We start with an 85-residue minibinder, set against a bacterial HIT domain-containing protein.

The target: MDNCIFCKIVNKEIPGKIIYEDDICLAFLDLSQTTDGHTLLIPKKHFKNVLETENATLSHMIIVAKDLANKIVKKTGAKGCHILTNANEAAGQTVPHFHIHIIPRFNESDSISINFTDRSKETDLDEIAHKILS

The starting design: QRRFPKNPRARQRIIRMIAAYAASILEAFKDDIEKRAESLAALFDAFGFEAEDGLYVLRDFYKERGEDKYAKQVEEVIEYRRRQQ

In silico complex, binder last:
Amino acid sequence: MDNCIFCKIVNKEIPGKIIYEDDICLAFLDLSQTTDGHTLLIPKKHFKNVLETENATLSHMIIVAKDLANKIVKKTGAKGCHILTNANEAAGQTVPHFHIHIIPRFNESDSISINFTDRSKETDLDEIAHKILS
Amino acid sequence: QRRFPKNPRARQRIIRMIAAYAASILEAFKDDIEKRAESLAALFDAFGFEAEDGLYVLRDFYKERGEDKYAKQVEEVIEYRRRQQ
């Protein structure tokens, strides 16, 4: 897609700090550096998000993500990482090109916070499971 | 091509994202006006905006934030494009 910022990075029309590249995908440093080493891994072919990405591409990219995450954690001195992807605006996706975030974590006080609300008292697991399986 | 949103919050979010990538372009091509102009045009195209309108919005964004170096580099692109006409 010519009208996509990540496609333009793949095509070298816009610069990126590329740290991995193969025939299927490319990884480059996220400009925000939420933590040092925050990386985006993208397919070279344009897919909107994980939900619309071809299985062969997904299978390859998850293995690349694992290998990159291990390398990034080791080289930055991080203590762990997030490997995550956001699908659609409700999940915070802003660029409509599938990307996997690799976000190193150094301690509880680094610059990222993820919050989950416990709603177990407000939910019916049988009803939810039935809705999904129907 | 589309216009920047009129909603102030939506407009700010879009221009912030564009400005982040633009800063990388401005640093990478600080000494190459042709590549700077081409990459900025590619950036605006990626978001579906006209480069001519986008460049002024971007310049003003950097001025408002006190990023005078980036604002000047964008102004140079505006002038460069004007001379190509």

The binder leans on the target with two helices. From helix 1, Tyr21 rests on the target's Ile5 and Leu31, Ser24 on Leu31, and Ile25 on Ile14 and Pro15, with Ala28 and Phe29 also against that proline. From helix 2, Ser39 hydrogen-bonds to the backbone of the target's Glu13, Leu43 meets Ile14, Asp45 forms a salt bridge with Lys8, and Ala46 sits against Cys4, Ile5 and Lys8.

Every structure and every verdict on binding here comes from computation, with nothing measured. Mutations always refer to the binder, and each step is built on, and compared with, the best design so far.

## Step 1: position 42

We begin with Ala42→Met, in helix 2, where the alanine just grazes the target's Lys8, Glu13 and Ile14. The model says this greatly weakens the interface. It finds no convincing placement for the binder, perhaps because a long side chain needs more room than this gap offers. We keep alanine.

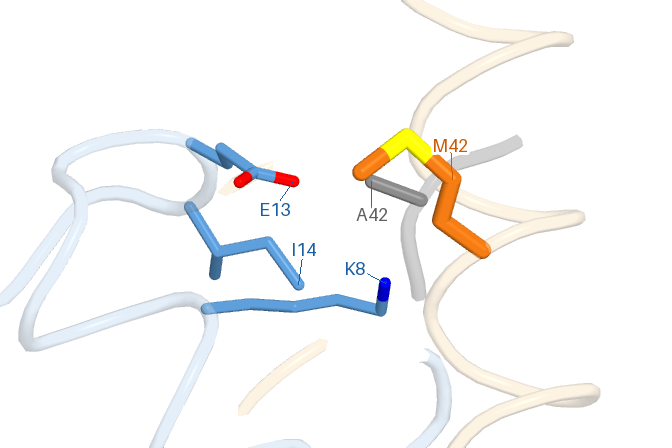
Ala42→Met beside the target's Lys8, Glu13 and Ile14, with the old side chain in gray, the new one in orange and target residues in blue. In every panel, a dashed line is a polar contact in that particular model; a bond that most other predictions lack is treated as absent in the text.

## Step 2: position 4

Phe4→Arg changes a loop residue with no consistent contact with the target. The predicted affinity exceeds that of the best design so far. The arginine makes no lasting contact either, so the interface doesn't explain the gain. We carry Arg4 forward.

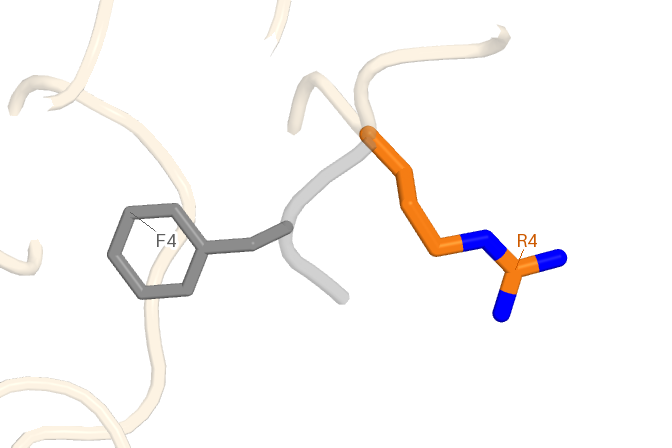
Phe4→Arg, with the old binder laid onto the new pose and no target residue near enough to draw.

## Step 3: position 29

Phe29→Asn replaces a helix 1 ring that lies against the target's Pro15. Per the model, this probably lowers affinity. Asparagine loses touch with the proline. Aromatic faces stack well on proline rings, and a short polar amide is likely a poor substitute. Phenylalanine stays.

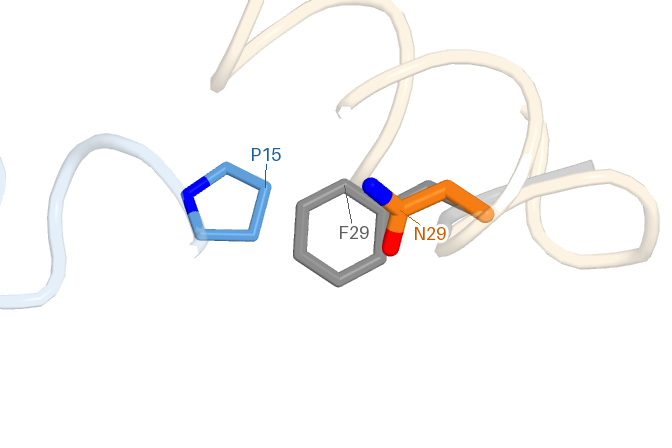
Phe29→Asn and the target's Pro15.

## Step 4: positions 25, 29 and 46

Now we combine Ile25→Met, Phe29→Tyr and Ala46→Phe. Ile25 touches the target's Ile14 and Pro15, Phe29 touches Pro15, and Ala46 touches Ile5 and Lys8. In the prediction, this variant behaves as a severely compromised binder, with no reliable pose. A ring in place of a close-fitting alanine could crowd the interface, but we can't assign blame among the three. None is kept.

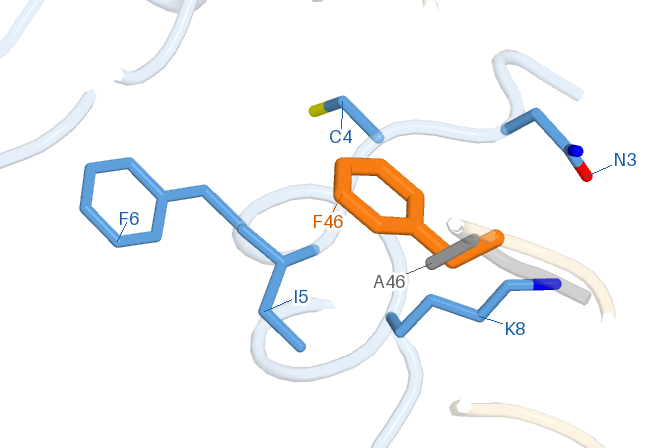
Ala46→Phe near the target's Asn3, Cys4, Ile5, Phe6 and Lys8, with the variant laid onto the earlier pose.

## Step 5: position 29

Phe29→Leu returns to the ring on the target's Pro15. This variant may well bind far less tightly than the best design so far, the model suggests. Leucine doesn't hold the proline contact, although the binder's Asp45 gains a hydrogen bond to the target's Asn3. Together with the asparagine result, this hints that a broad, flat ring matters more than hydrophobicity alone. We discard it.

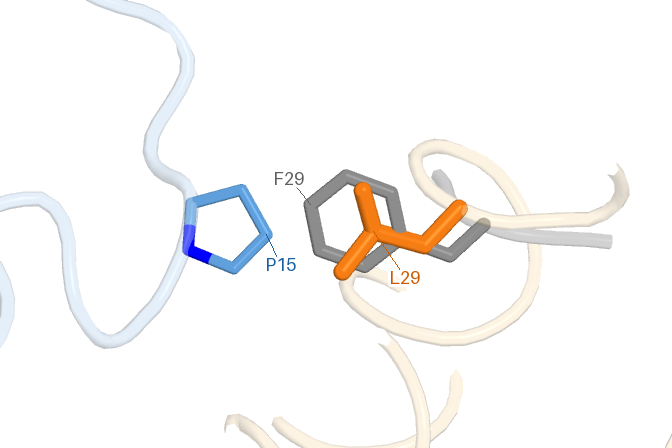
Phe29→Leu and the target's Pro15.

## Step 6: position 25

Ile25→Leu swaps one isomer for another where helix 1 meets the target's Ile14 and Pro15. The computed verdict is a probable, large impairment. No trustworthy pose emerges. Only the branch point has moved, so the fit here may depend on exact shape. Isoleucine remains.

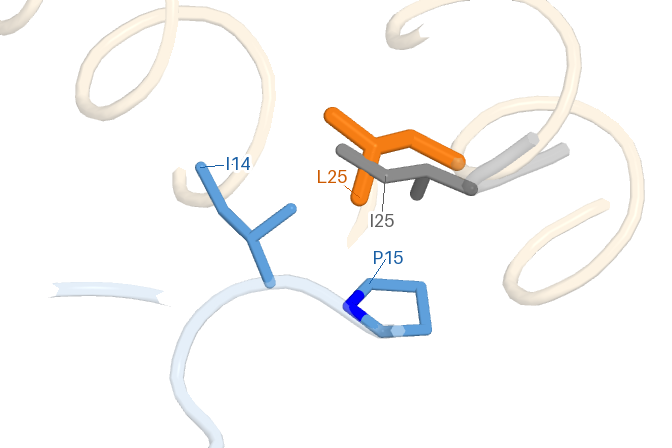
Ile25→Leu beside the target's Ile14 and Pro15.

## Step 7: position 15

Ile15→Glu puts a charge at a helix 1 position that has no regular contact with the target. The model says it strengthens the interface. The glutamate makes no steady contact itself, but the binder's Tyr21 picks up the target's Ile9, and Ser24 regains Leu31. The effect seems indirect, perhaps a small shift in how the helix sits. Glu15 joins Arg4.

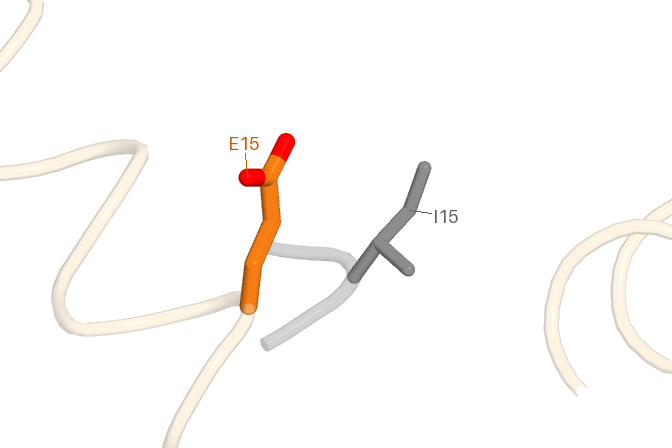
Ile15→Glu, with no target residue close enough to show.

## Step 8: position 43

Leu43→Phe enlarges a helix 2 residue that rests on the target's Ile14. Its predicted affinity trails far behind that of the best design so far. The model can't settle on a docked position, plausibly because the rigid ring won't fit where leucine does. We keep leucine.

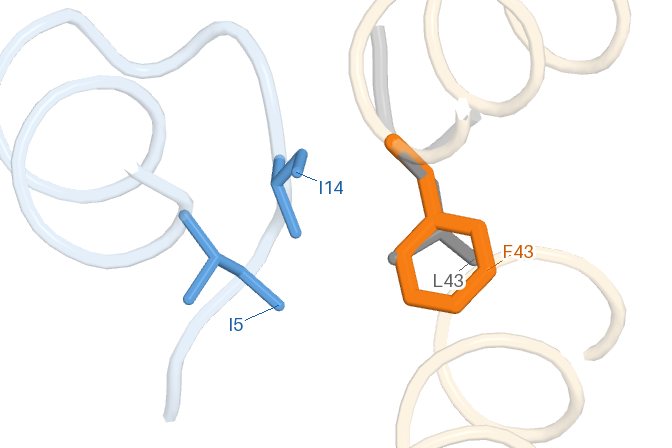
Leu43→Phe near the target's Ile5 and Ile14.

## Step 9: position 28

Ala28→Val adds bulk to a helix 1 residue touching the target's Pro15. Per the model, this probably does little to affinity. Valine touches the same proline, so there seems to be room for it but nothing more to gain. We stay with alanine.

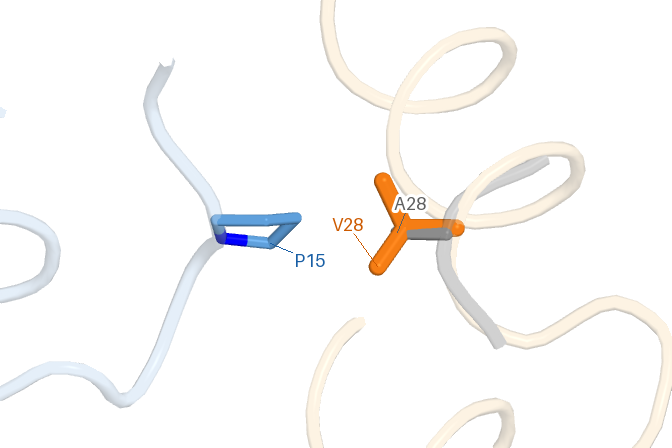
Ala28→Val and the target's Pro15.

## Step 10: positions 13, 42 and 47

Next come Arg13→His, Ala42→Leu and Phe47→Met. In helix 1, Arg13 lies against the target's Thr94; in helix 2, Ala42 meets Lys8 and Phe47 meets Ile5. As modelled, the variant is a much poorer binder, and its placement is uncertain. Leucine at 42 may crowd the target, as we suspected of methionine, though the other mutations could matter as much. All are dropped.

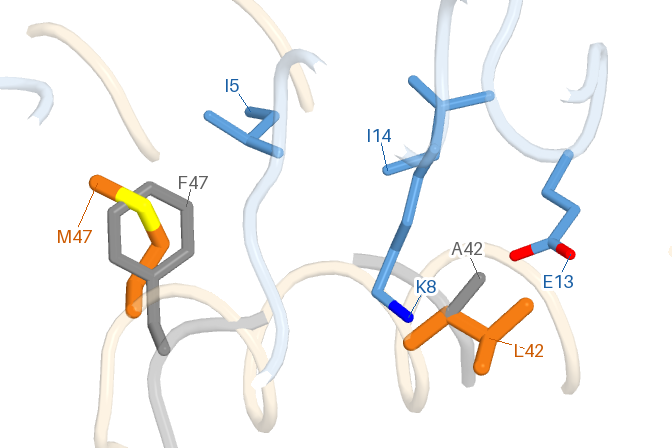
Ala42→Leu and Phe47→Met with the target's Ile5, Lys8, Glu13 and Ile14.

## Step 11: positions 24, 29 and 39

Here we have Ser24→Tyr, Phe29→Tyr and Ser39→Ala. Ser24 touches the target's Leu31, Phe29 lies on Pro15, and Ser39 hydrogen-bonds to the Glu13 backbone. By the prediction, this variant may well bind more tightly than the best design so far.

Tyr24 spreads across the target's Pro15, Gly16 and Leu31, while Tyr29 keeps a ring on the proline. Ala39 gives up the hydrogen bond and only brushes Glu13, Ile14 and Pro15. The binder's Ile25 also loses the target's Ile14, and Ala28 loses Pro15. Wider aromatic coverage may outweigh those losses, but no single mutation can take the credit. All three go forward.

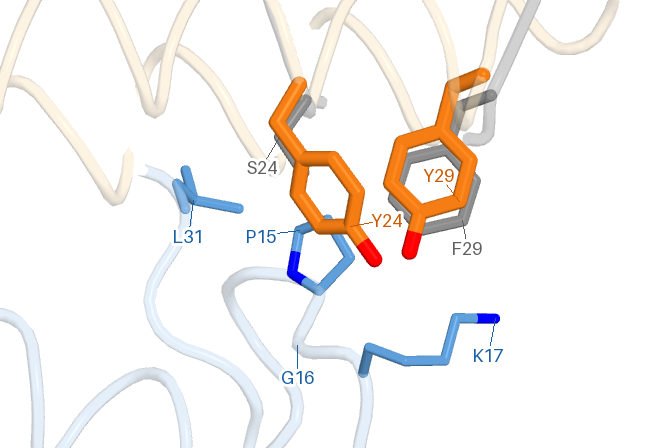
Ser24→Tyr and Phe29→Tyr with the target's Pro15, Gly16, Lys17 and Leu31.

## Step 12: position 1

Gln1→Ser shortens the binder's first residue, which has no stable contact with the target. The model's verdict is a probable wash. Serine makes none either, as we might expect of a polar residue at a loose chain end. Glutamine stays.

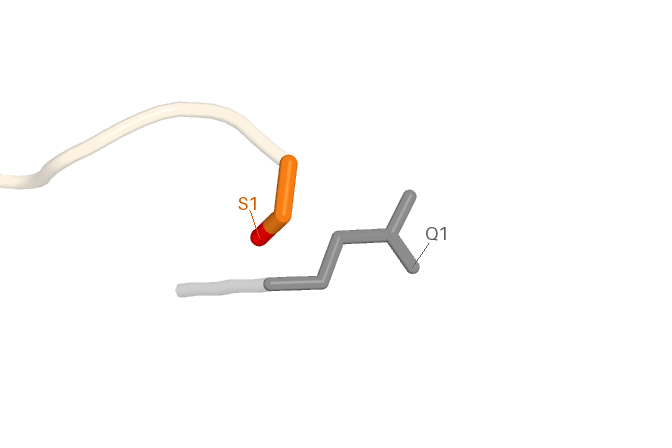
Gln1→Ser, with no target residue within drawing range.

## Step 13: positions 21, 24 and 25

Tyr21→Phe, Tyr24→Asn and Ile25→Trp all fall in helix 1. Tyr21 covers the target's Ile5, Ile9, Ile14 and Leu31; Tyr24 covers Pro15, Gly16 and Leu31; and Ile25 touches Pro15. The model says the interface becomes much weaker, and offers no dependable pose. Removing the ring at 24 and adding bulk at 25 are both plausible causes that we can't separate. We keep none of them.

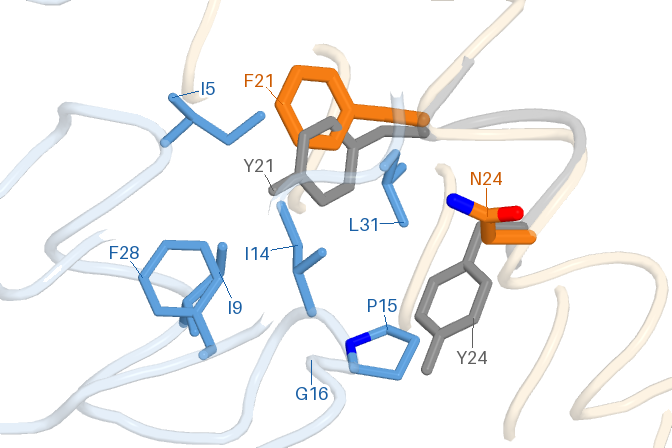
Tyr21→Phe and Tyr24→Asn, with the variant laid onto the earlier pose, near the target's Ile5, Ile9, Ile14, Pro15, Gly16, Phe28 and Leu31.

## Step 14: position 39

Ala39→Asp changes the helix 2 alanine that lightly touches the target's Glu13, Ile14 and Pro15. The expected affinity falls well short of that of the best design so far. The binder has no clear docking position. A carboxylate here would likely be repelled by Glu13 and nearby backbone oxygens, a problem neither serine nor alanine has. Alanine is retained.

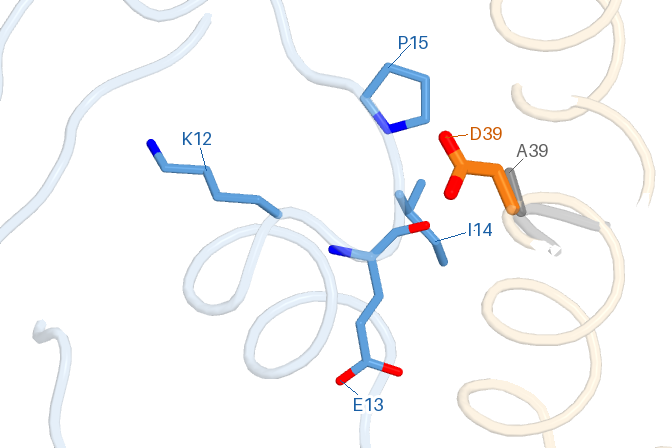
Ala39→Asp near the target's Lys12, Glu13, Ile14 and Pro15, with the variant laid onto the earlier pose.

## Step 15: position 21

Tyr21→Trp enlarges the ring that sits among the target's Ile5, Ile9, Ile14 and Leu31. According to the model, affinity is probably about unchanged. Tryptophan keeps those contacts and reaches the target's Phe28, while the binder's Arg13 loses a hydrogen bond to the target's Thr94. The gain and loss may cancel. We stay with tyrosine.

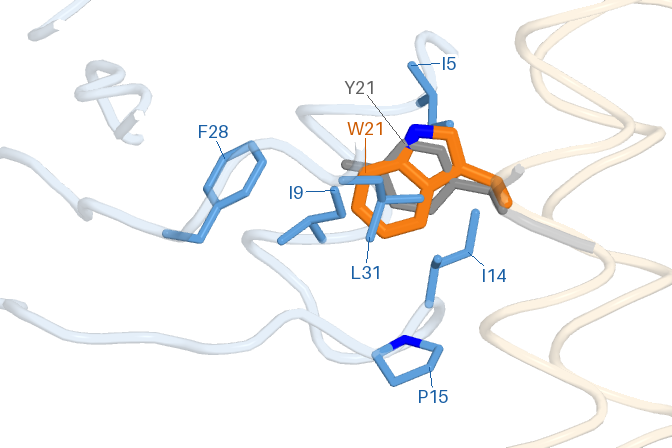
Tyr21→Trp among the target's Ile5, Ile9, Ile14, Pro15, Phe28 and Leu31.

## Step 16: position 7

Asn7→Asp adds a charge to a loop residue that only skims the target's Glu89. In the model, the variant binds about as well as the best design so far. The faint contact disappears, which suggests it contributed little. Asparagine remains.

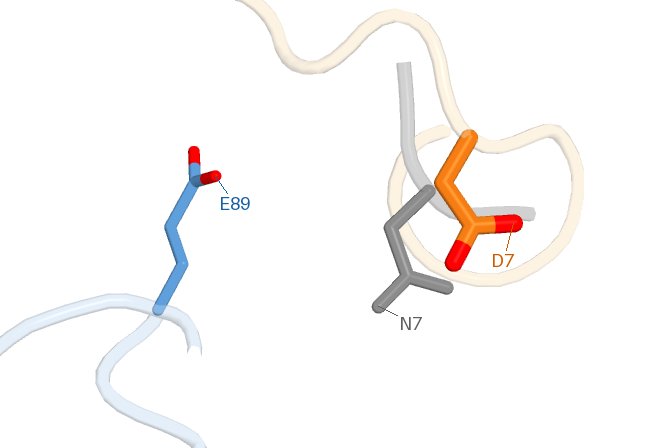
Asn7→Asp and the target's Glu89.

## Step 17: positions 17, 43 and 47

Now take Met17→Trp, Leu43→Val and Phe47→Arg. Met17, in helix 1, touches the target's Ile5, Thr94 and Val95, while Leu43 touches Ile14 and Phe47 touches Ile5. The prediction is that this variant may well bind much more weakly than the best design so far. No credible complex forms. Extra bulk, shorter reach or a charge against the target's Ile5 could each be responsible. We leave all three behind.

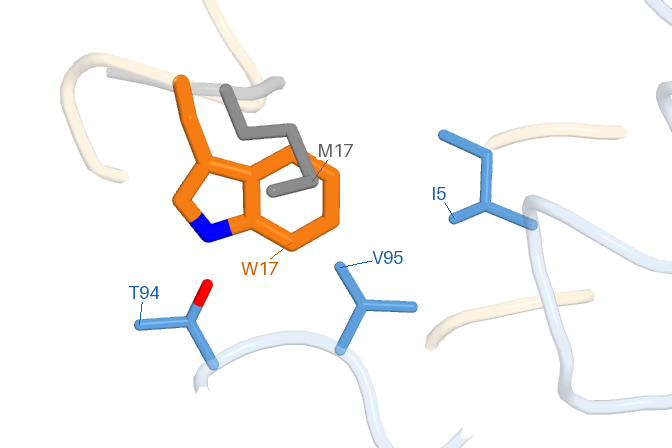
Met17→Trp beside the target's Ile5, Thr94 and Val95.

## Step 18: positions 14, 21 and 29

This step joins Ile14→Lys, Tyr21→Leu and Tyr29→Phe. The binder's own Ile14 just reaches the target's Thr94. Tyr21 contacts the target's Ile5, Ile9, Ile14 and Leu31, and Tyr29 its Pro15. The computed result is a probable, severe impairment, with no well-defined pose. Phenylalanine served at 29 in earlier designs, so suspicion falls more on the lost ring at 21 or the new lysine, though neither is isolated. Nothing is kept.

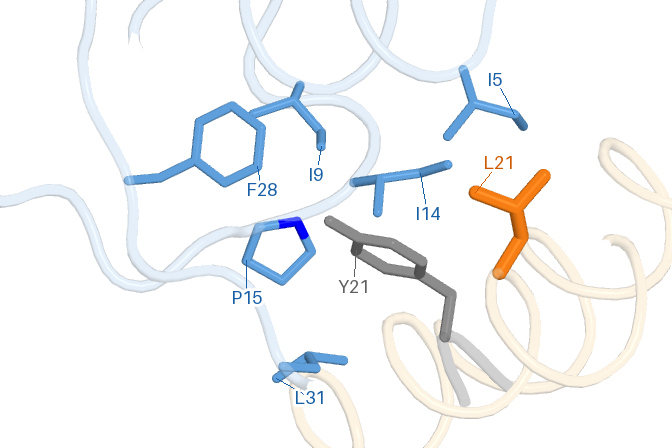
Tyr21→Leu among the target's Ile5, Ile9, Ile14, Pro15, Phe28 and Leu31.

## Step 19: position 42

Ala42→Arg revisits an alanine that now nestles against the target's Lys8, Glu13 and Ile14. The model says it sharply weakens the interface. Arginine forms a salt bridge with Glu13, but loses the packing on Lys8 and Ile14. As with methionine, size is the likely trouble, and a new ion pair apparently can't make up for it. Alanine stays.

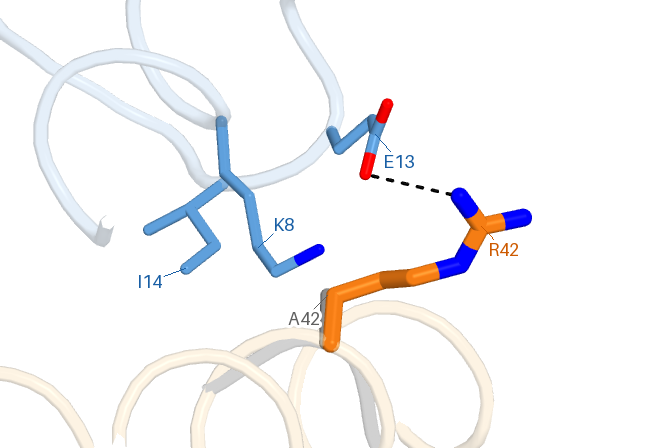
Ala42→Arg with the target's Lys8, Glu13 and Ile14.

## What this target wants

The best design overall comes from step 11 and carries Phe4→Arg, Ile15→Glu, Ser24→Tyr, Phe29→Tyr and Ser39→Ala. It is predicted to bind far better than the starting design, with a confidently modelled interface.

Its sequence: QRRRPKNPRARQRIERMIAAYAAYILEAYKDDIEKRAEALAALFDAFGFEAEDGLYVLRDFYKERGEDKYAKQVEEVIEYRRRQQ

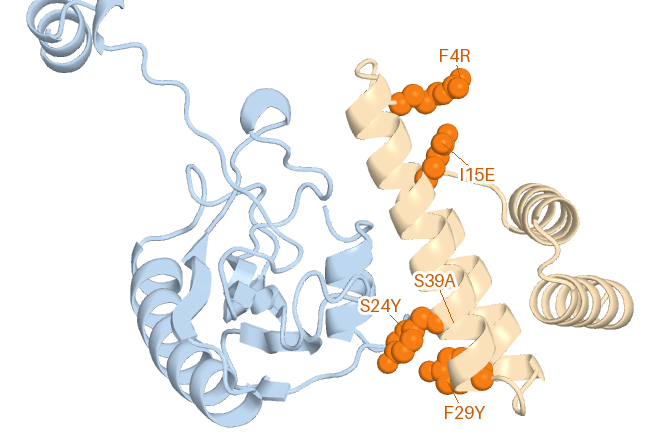
The final complex, with the target in pale blue, the binder in pale orange and side chains that differ from the start as orange spheres.

The predictions favor a largely hydrophobic face with aromatic rings along helix 1. Binder position 21 suits tyrosine or tryptophan, over the target's Ile5, Ile9, Ile14 and Leu31. Position 29 wants a ring on the target's Pro15, and the favored design adds Tyr24 across Pro15, Gly16 and Leu31, with isoleucine retained at 25.

The binder's Met17, Ala46 and Phe47 gather around the target's Ile5, and Leu43 meets its Ile14. Polar contacts come from the binder's Arg13, bonded to the target's Thr94, and Asp45, which bonds to Asn3 and pairs with Lys8. Of these binder positions, only 43 was mutated alone, so the needs of the others are less certain.

The predictions also favor alanine at 42, a small neutral residue at 39, and charged residues in place of the hydrophobic ones at 4 and 15, away from the contact surface. They argue against long side chains at 42, aspartate at 39, phenylalanine at 43, leucine at 25 and giving up the ring at 29.